Scientist: This site is largely helical, with leucines and an isoleucine set among charged side chains, many of them acidic. A binder has to cover the greasy patch while accommodating those charges. The target is a DUF1878 domain-containing protein from Bacillales, and the binder is a nanobody.

Target: MEEQELLDRLDFIEFRQRLLFENNSYARLLFDHEITREQSDRIYDLLDDFRNSIDNGEDVHHGSFEQRIYEIAPHTSGDYHFAESVAKINHERGSYEEVFEHLYGDAPKFQNYINNHNNN

Starting nanobody: EVQLVESGGGLVQPGGSLTLSCAASGFTFSSLIMAWYRQAPGKKRELVAGIGGLGISLYMDSVKGRFTISRDNAKNSVYLQMNSLRAEDTAVYYCATFPYSDGKLNPVWGQGTLVTVSS

Here is the predicted structure of the unmutated complex.
Amino acid sequence: MEEQELLDRLDFIEFRQRLLFENNSYARLLFDHEITREQSDRIYDLLDDFRNSIDNGEDVHHGSFEQRIYEIAPHTSGDYHFAESVAKINHERGSYEEVFEHLYGDAPKFQNYINNHNNN
Amino acid sequence: EVQLVESGGGLVQPGGSLTLSCAASGFTFSSLIMAWYRQAPGKKRELVAGIGGLGISLYMDSVKGRFTISRDNAKNSVYLQMNSLRAEDTAVYYCATFPYSDGKLNPVWGQGTLVTVSS
């Protein structure tokens, strides 16, 4: 085992234990997809980037969001359900709501979810 | 603000044992990864073993089965039990910790303690 690999493994194990203690839907998503602490930080940066683009009146598209997720966490490449879940679960918990709405608000498969969320 | 002080080094014969101690201080000290490194004369400093804040330990192959890292959070201390010592274990042993900042782990080092394994 190489030095950096050992340190990265220890950090990953510590982060996974923290996710188990948090025990919320987003923590579960990160845990189930084996997301590292570094990747998690970069996903939050990505959500901020999209929020800033929306605030500046720029068009955003789910394809580019999904591709950015694959760049951050290459082991999820092609798993668009993971990328959708990042945006949707944050929307469910009241975080980055406009990001999910702008990326997926017109998607037929999410219309029941969106209608129920907005009526609460 | 985290300070690390190693102790327990000395002269020991091949096949012998030693226990190294590392006392950590600093009120911002938390569940940080702790590790032991060593540096033999003329060689690069190398990792020996690491331990997470919740006690999961990992070892480099050269010491697996002979060395044990452990942690006592109540005493803010980390230990290295070294058994079946060999001449190639002769080195200055350093305690380290790795605060997370700027997207990475950033090492903080102790002063070192010398272990000499010789007949």
């Amino acid at each position: 085992m190489e030095e950096q690999e050992l340190l990265d493994r220890l950090d990953f194990i510590e982060f996974r234990q923290r996710l188990l203690f948090e025990n919320n839907s987003y923590a579960r998503l990160l845990f189930d997809h084996e997301i590292t602490r570094e990747q998690s930080d970069r996903i939050y940066d990505l959500l901020d980037d999209f929020r800033n683009s929306i605030d500046n009146g720029e068009d955003v598209h789910h394809g580019s969001f999904e591709q950015r997720i694959y760049e951050i966490a290459p082991h999820t490449s092609g798993d668009y359900h993971f990328a959708e879940s990042v945006a949707k679960i944050n929307h469910e918990r009241g975080s980055y709501e406009e990001v999910f709405e702008h990326l997926y608000g017109d998607a037929p498969k999410f219309q029941n979810y969106i209608n129920n969320h907005n009526n609460n | 603000e985290v300070q690390l002080v190693e102790s327990g080094g000395g002269l020991v014969q091949p096949g012998g044992s030693l226990t190294l101690s590392c006392a950590a201080s600093g009120f911002t000290f938390s569940s940080l990864i702790m590790a032991w490194y060593r540096q033999a004369p003329g060689k690069k400093r190398e990792l020996v073993a690491g331990i997470g804040g919740l006690g999961i330990s990992l070892y480099m192959d050269s010491v697996k089965g002979r060395f044990t890292i452990s942690r006592d959070n109540a005493k803010n201390s980390v230990y290295l039990q070294m058994n079946s010592l060999r001449a190639e274990d002769t080195a200055v042993y350093y305690c380290a910790t790795f605060p997370y900042s700027d997207g990475k782990l950033n090492p903080v080092w102790g002063q070192g303690t010398l272990v000499t394994v010789s007949s």

Colleague: All structures and binding effects here are computed, not measured. Numbering runs sequentially along each chain, with no antibody scheme. Each mutant is compared with the reference, the best design so far.

Scientist: Do I33Y and L54P together impair binding?

Colleague: Yes, predicted binding is severely impaired. In the reference, CDR1 Ile33 rests against target Leu10 and Asp11, and CDR2 Leu54 against target Gln17. The mutant cannot be placed reliably. Tyrosine may crowd the helix or proline may distort the loop, but the two effects cannot be separated.

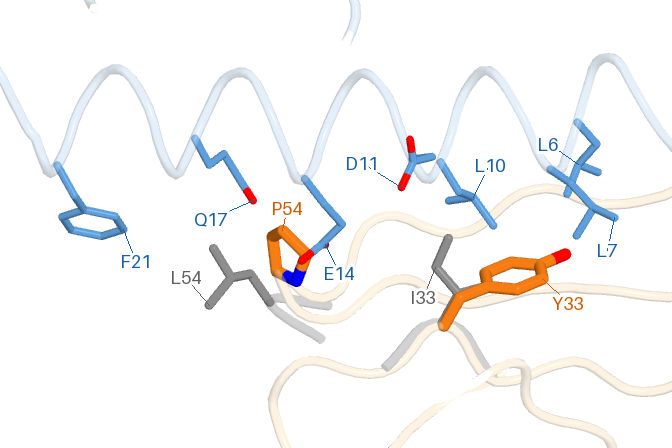
I33Y and L54P laid onto the reference pose, with old side chains gray, new ones orange and target residues, including Leu10, Asp11 and Gln17, blue. In every panel, a dashed line is a polar contact in that particular model; the text counts only contacts that most of the models share.

Scientist: Does L32S with D102G favour or disfavour binding?

Colleague: The pair favours predicted binding, and this mutant becomes the reference. Neither position, in CDR1 and CDR3 respectively, touches the target consistently before or after, so contacts do not explain the gain.

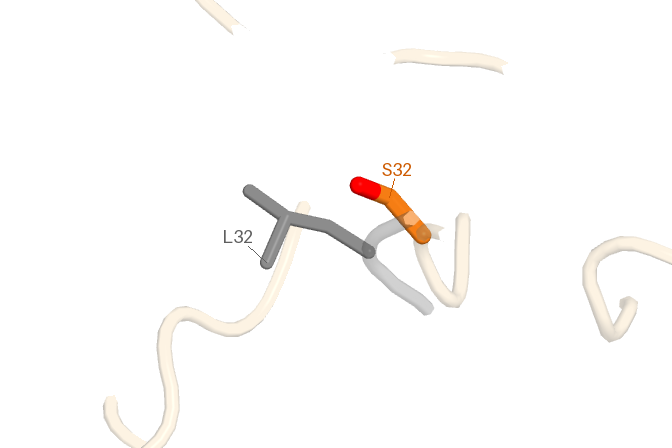
L32S, with no target residue near enough to draw.

Scientist: Is F98L an improvement?

Colleague: Yes, a predicted improvement, and it is carried forward. CDR3 Phe98 lies against target Leu7, which the smaller leucine only grazes. Binder Leu47 gains a backbone hydrogen bond to target Glu3 as binder Tyr37 loses its hold there, and binder Tyr100 replaces Ile33 against target Asp11. Removing the ring may let the nanobody settle differently.

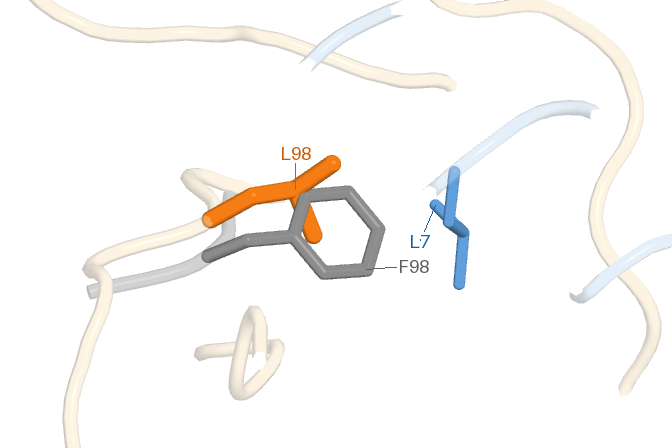
F98L beside target Leu7.

Scientist: Does L105K undermine what the reference does well?

Colleague: Yes, modelled binding weakens. CDR3 Leu105 covers target Leu7 and Asp11, whereas lysine finds no lasting partner, despite the nearby acid. Binder Ile33 regains target Asp11, but that apparently cannot replace the hydrophobic cover.

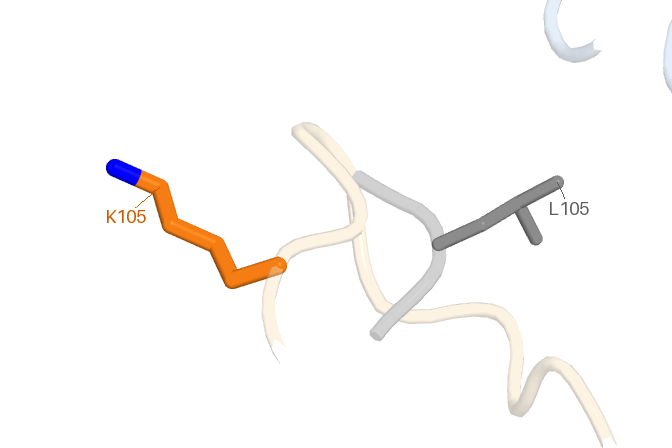
L105K, with the old binder laid onto the new pose.

Scientist: Does G50M impair binding?

Colleague: Yes, the predicted loss is large. CDR2 Gly50 just brushes target Leu6 and Leu10, and with methionine no dependable binding arrangement emerges. There is probably too little room for a long side chain, even a hydrophobic one.

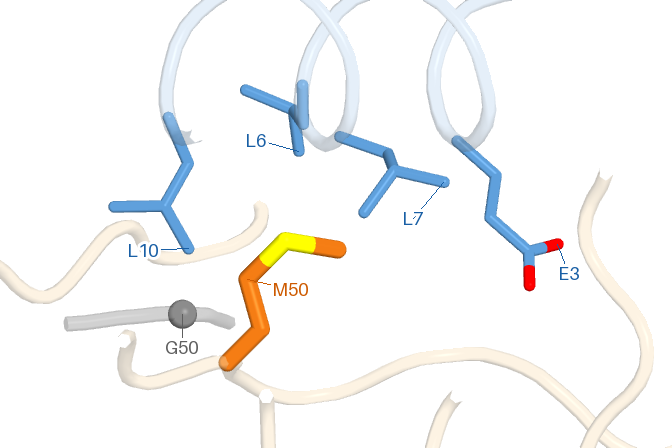
G50M with target Glu3, Leu6, Leu7 and Leu10.

Scientist: Is L54D favourable or unfavourable?

Colleague: Neither, by prediction, so the reference stays. The binder trades leucine's contact with target Gln17 for a negative charge near target Glu14. That looks unhelpful, but this position seems to contribute little.

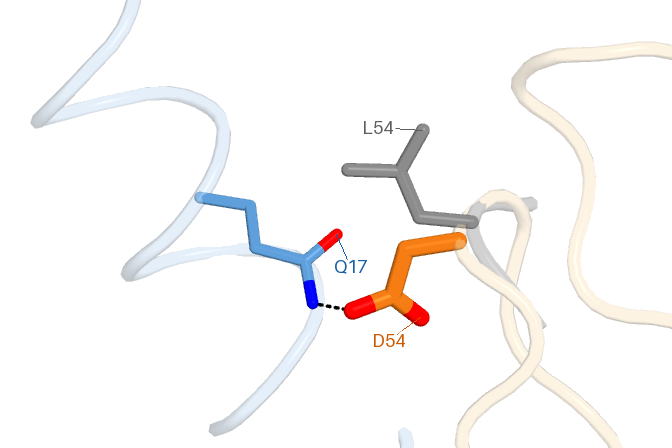
L54D beside target Gln17.

Scientist: Does I33V improve binding?

Colleague: No, computed binding is neither better nor worse. Binder Ile33 now meets target Leu10 and Glu14, and valine, similarly branched but one carbon smaller, reaches both. Isoleucine stays.

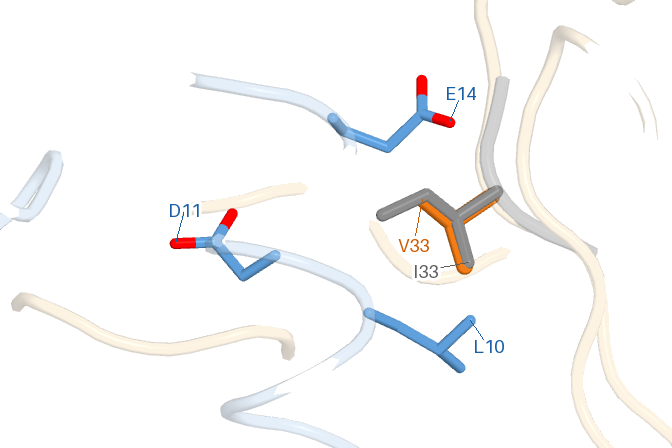
I33V with target Leu10, Asp11 and Glu14.

Scientist: Does Y100Q undercut the reference?

Colleague: Yes, binding is expected to weaken. CDR3 Tyr100 lies against target Asp11 and Arg37 and hydrogen-bonds to target Asp41. Glutamine keeps the Arg37 contact and hydrogen-bonds to both Arg37 and Asp41, but loses Asp11. The ring's broad reach seems worth more than an extra hydrogen bond.

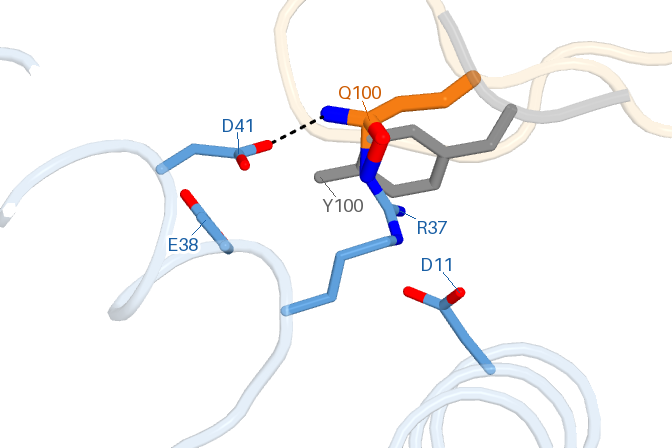
Y100Q with target Asp11, Arg37 and Asp41.

Scientist: Does G50K harm binding?

Colleague: Yes, predicted binding falls sharply. Glycine's light touch on target Leu6 and Leu10 gives way to a complex with no trustworthy geometry. As with methionine, bulk is the likely problem, here with a charge added beside leucines.

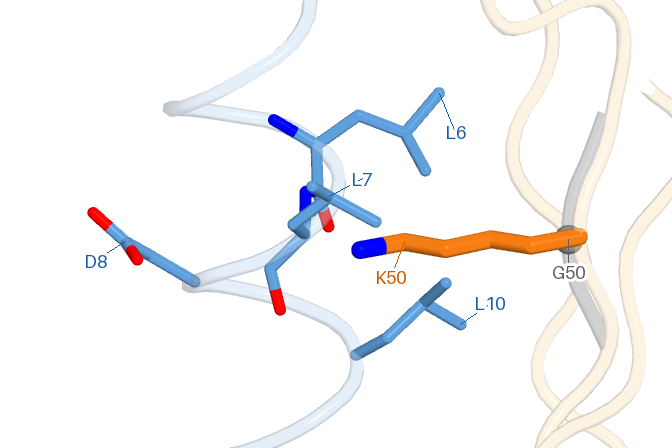
G50K laid onto the reference pose, near target Leu6, Leu7 and Leu10.

Scientist: Does I56T help or hinder?

Colleague: It does neither in the predictions, and is not kept. Both side chains at this CDR2 position contact target Ile13, so a smaller, more polar branch appears sufficient.

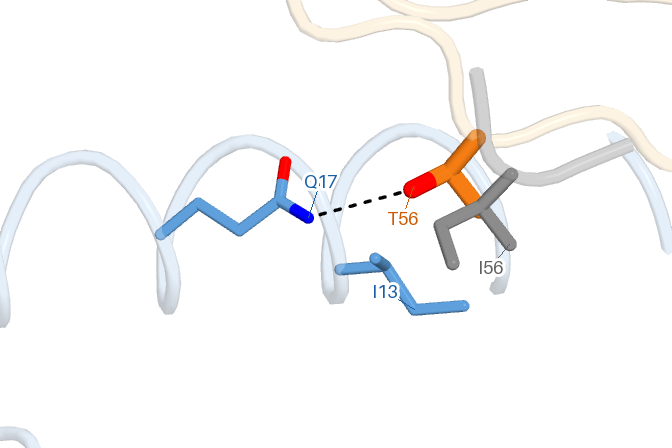
I56T with target Ile13 and Gln17.

Scientist: Is the Y59L mutant a step up?

Colleague: No, modelled binding is about level, and the reference stands. Tyrosine and leucine alike only skim target Leu6, suggesting that this CDR2 ring adds little to the interface.

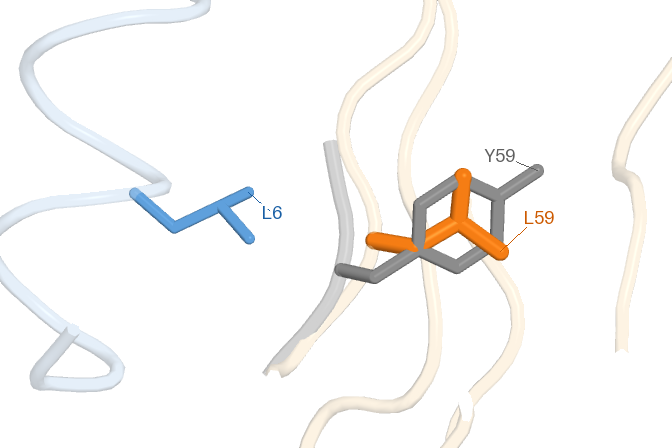
Y59L beside target Leu6.

Scientist: Do L58I and Y100E together undermine the reference?

Colleague: Yes, they lower predicted binding. CDR2 Leu58 spans target Leu6, Arg9 and Leu10, while isoleucine misses Arg9. Binder Glu100 forms a salt bridge with target Arg37, but gives up target Asp11 and puts a like charge beside Asp41, formerly a hydrogen-bond partner. Binder Leu47, Met60 and Leu105 also lose target Leu6, Glu2 and Leu7, respectively. Either mutation could contribute.

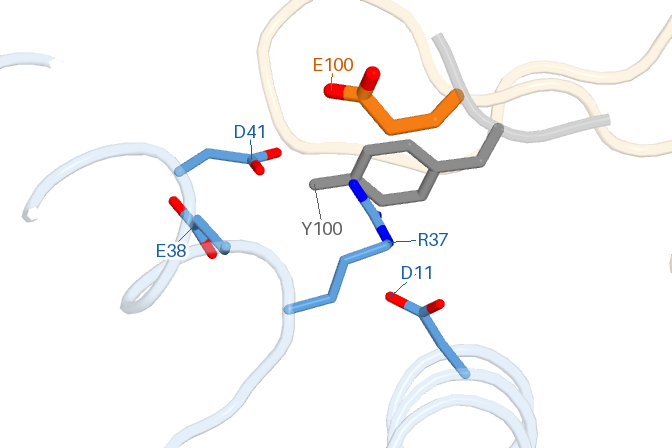
Y100E with target Asp11, Arg37 and Asp41.

Scientist: Does I51L with Y100T impair binding?

Colleague: Yes, computed binding is impaired. Binder position 51 stays at the fringe of target Leu10, while Thr100 retains target Arg37 but neither aspartate. Binder Ser31 gains a backbone hydrogen bond to target Arg18 and binder Ile56 reaches target Gln17, but Met60 and Leu105 shed the same contacts as before. Losing tyrosine is a plausible cause, though this pair does not isolate it.

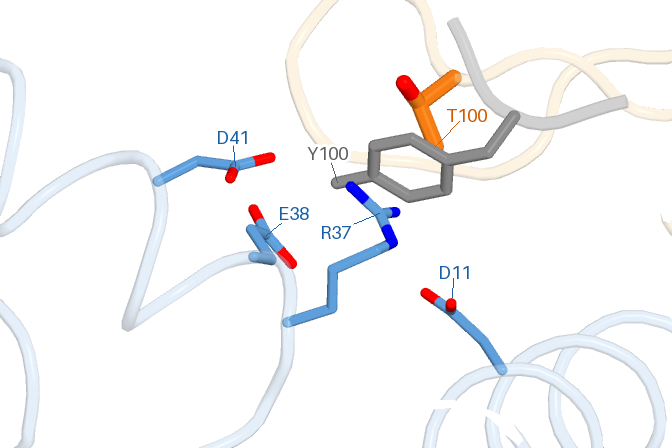
Y100T with target Asp11, Arg37 and Asp41.

Scientist: Which way does L105F move binding?

Colleague: It disfavours predicted binding. Phenylalanine still covers target Leu7 and Asp11, but binder Tyr100 loses its own contact with Asp11. The larger ring may disturb how the two share that surface.

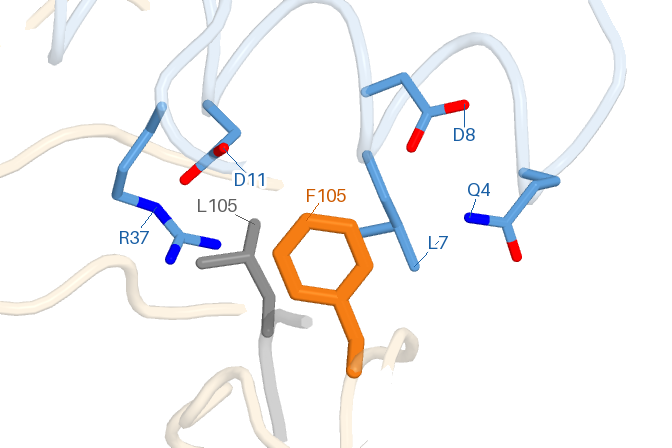
L105F with target Leu7, Asp11 and Arg37.

Scientist: Does G52L represent an improvement?

Colleague: Yes, predicted binding improves, making this the reference. CDR2 Gly52 scarcely reaches target Leu10 and Glu14, whereas leucine nestles against both and against target Ile13. Binder Gly53 loses its backbone hydrogen bond to Glu14, but filling this space with hydrocarbon apparently outweighs that.

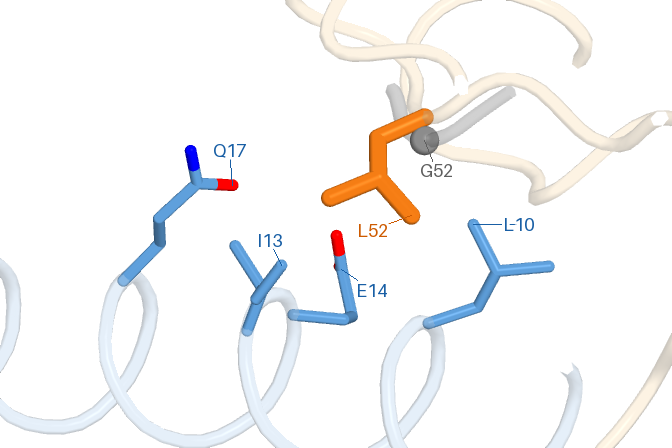
G52L with target Leu10, Ile13 and Glu14.

Scientist: Do G50F and L98I undermine that reference?

Colleague: Yes, modelled binding is far worse. Binder Gly50 lightly touches target Leu10, and binder Leu98 grazes target Leu7 and Leu10; the mutant has no convincing placement. Crowding at position 50 would fit the methionine and lysine results, although L98I may contribute.

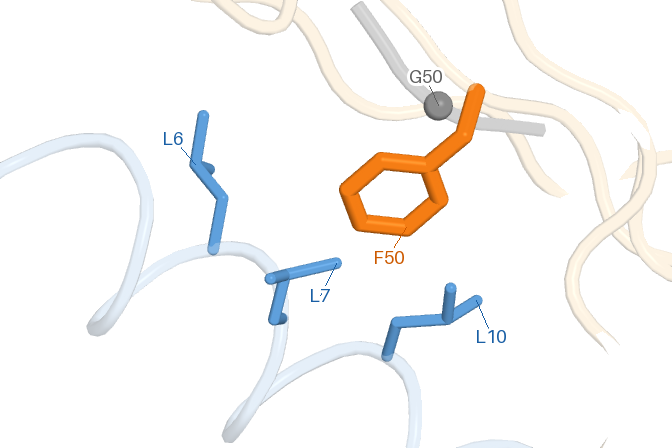
G50F with target Leu6, Leu7 and Leu10.

Scientist: Does L105K impair binding in the present reference?

Colleague: Yes, and here the predicted loss is large. Lysine again abandons target Leu7 and Asp11, and now binder Tyr100 also loses its Asp11 contact and its hydrogen bond to target Asp41. That wider disruption may explain the heavier penalty.

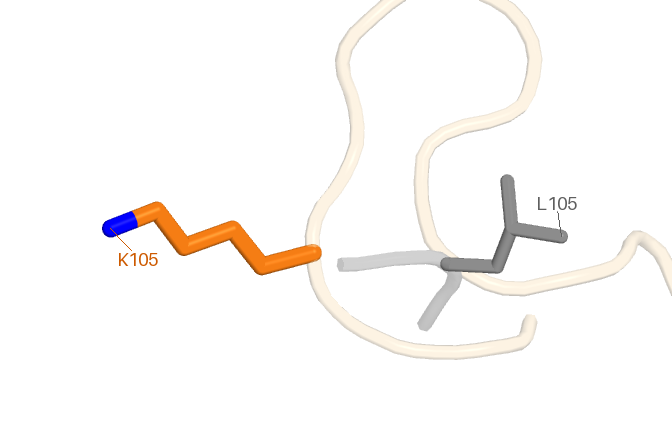
L105K, with the previous binder laid onto the mutant's pose.

Scientist: Which design is best overall?

Colleague: The one carrying L32S, G52L, F98L and D102G. It is predicted to bind far better than the start, with a confidently modelled interface.

Its sequence: EVQLVESGGGLVQPGGSLTLSCAASGFTFSSSIMAWYRQAPGKKRELVAGILGLGISLYMDSVKGRFTISRDNAKNSVYLQMNSLRAEDTAVYYCATLPYSGGKLNPVWGQGTLVTVSS

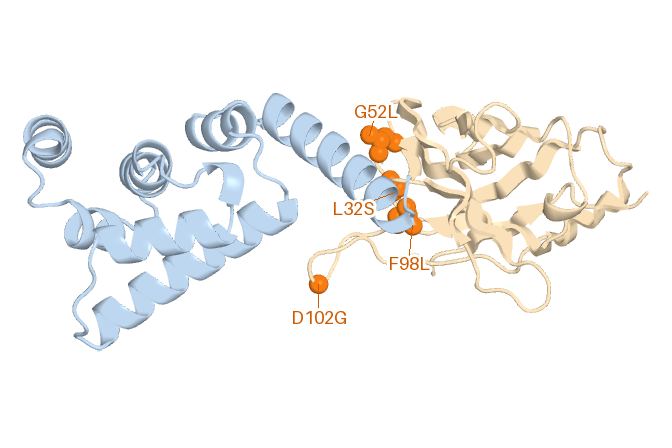
The final complex, with the target pale blue, the binder pale orange and side chains that differ from the start as orange spheres.

Scientist: So what does this target want from a binder?

Colleague: The predictions favour well-fitted aliphatic side chains over target Leu6, Leu7, Leu10 and Ile13. The binder supplies Ile33, Leu52, Ile56, Leu58 and Leu105 from its loops, and Leu47 and Met60 from its framework. Hydrogen bonds border this patch: binder Tyr100 to target Asp41, binder Leu47 through a backbone bond to target Glu3, and binder Asp61 to the backbone of target Met1.

On the binder, they favour glycine at 50, leucine at 52 and 105, leucine over phenylalanine at 98, and tyrosine at 100 to span target Asp11 and Arg37. Valine at 33, aspartate at 54, threonine at 56 and leucine at 59 are tolerated without gain. They argue against bulk at 50, lysine or phenylalanine at 105, and trading the ring at 100 for a smaller polar or acidic side chain.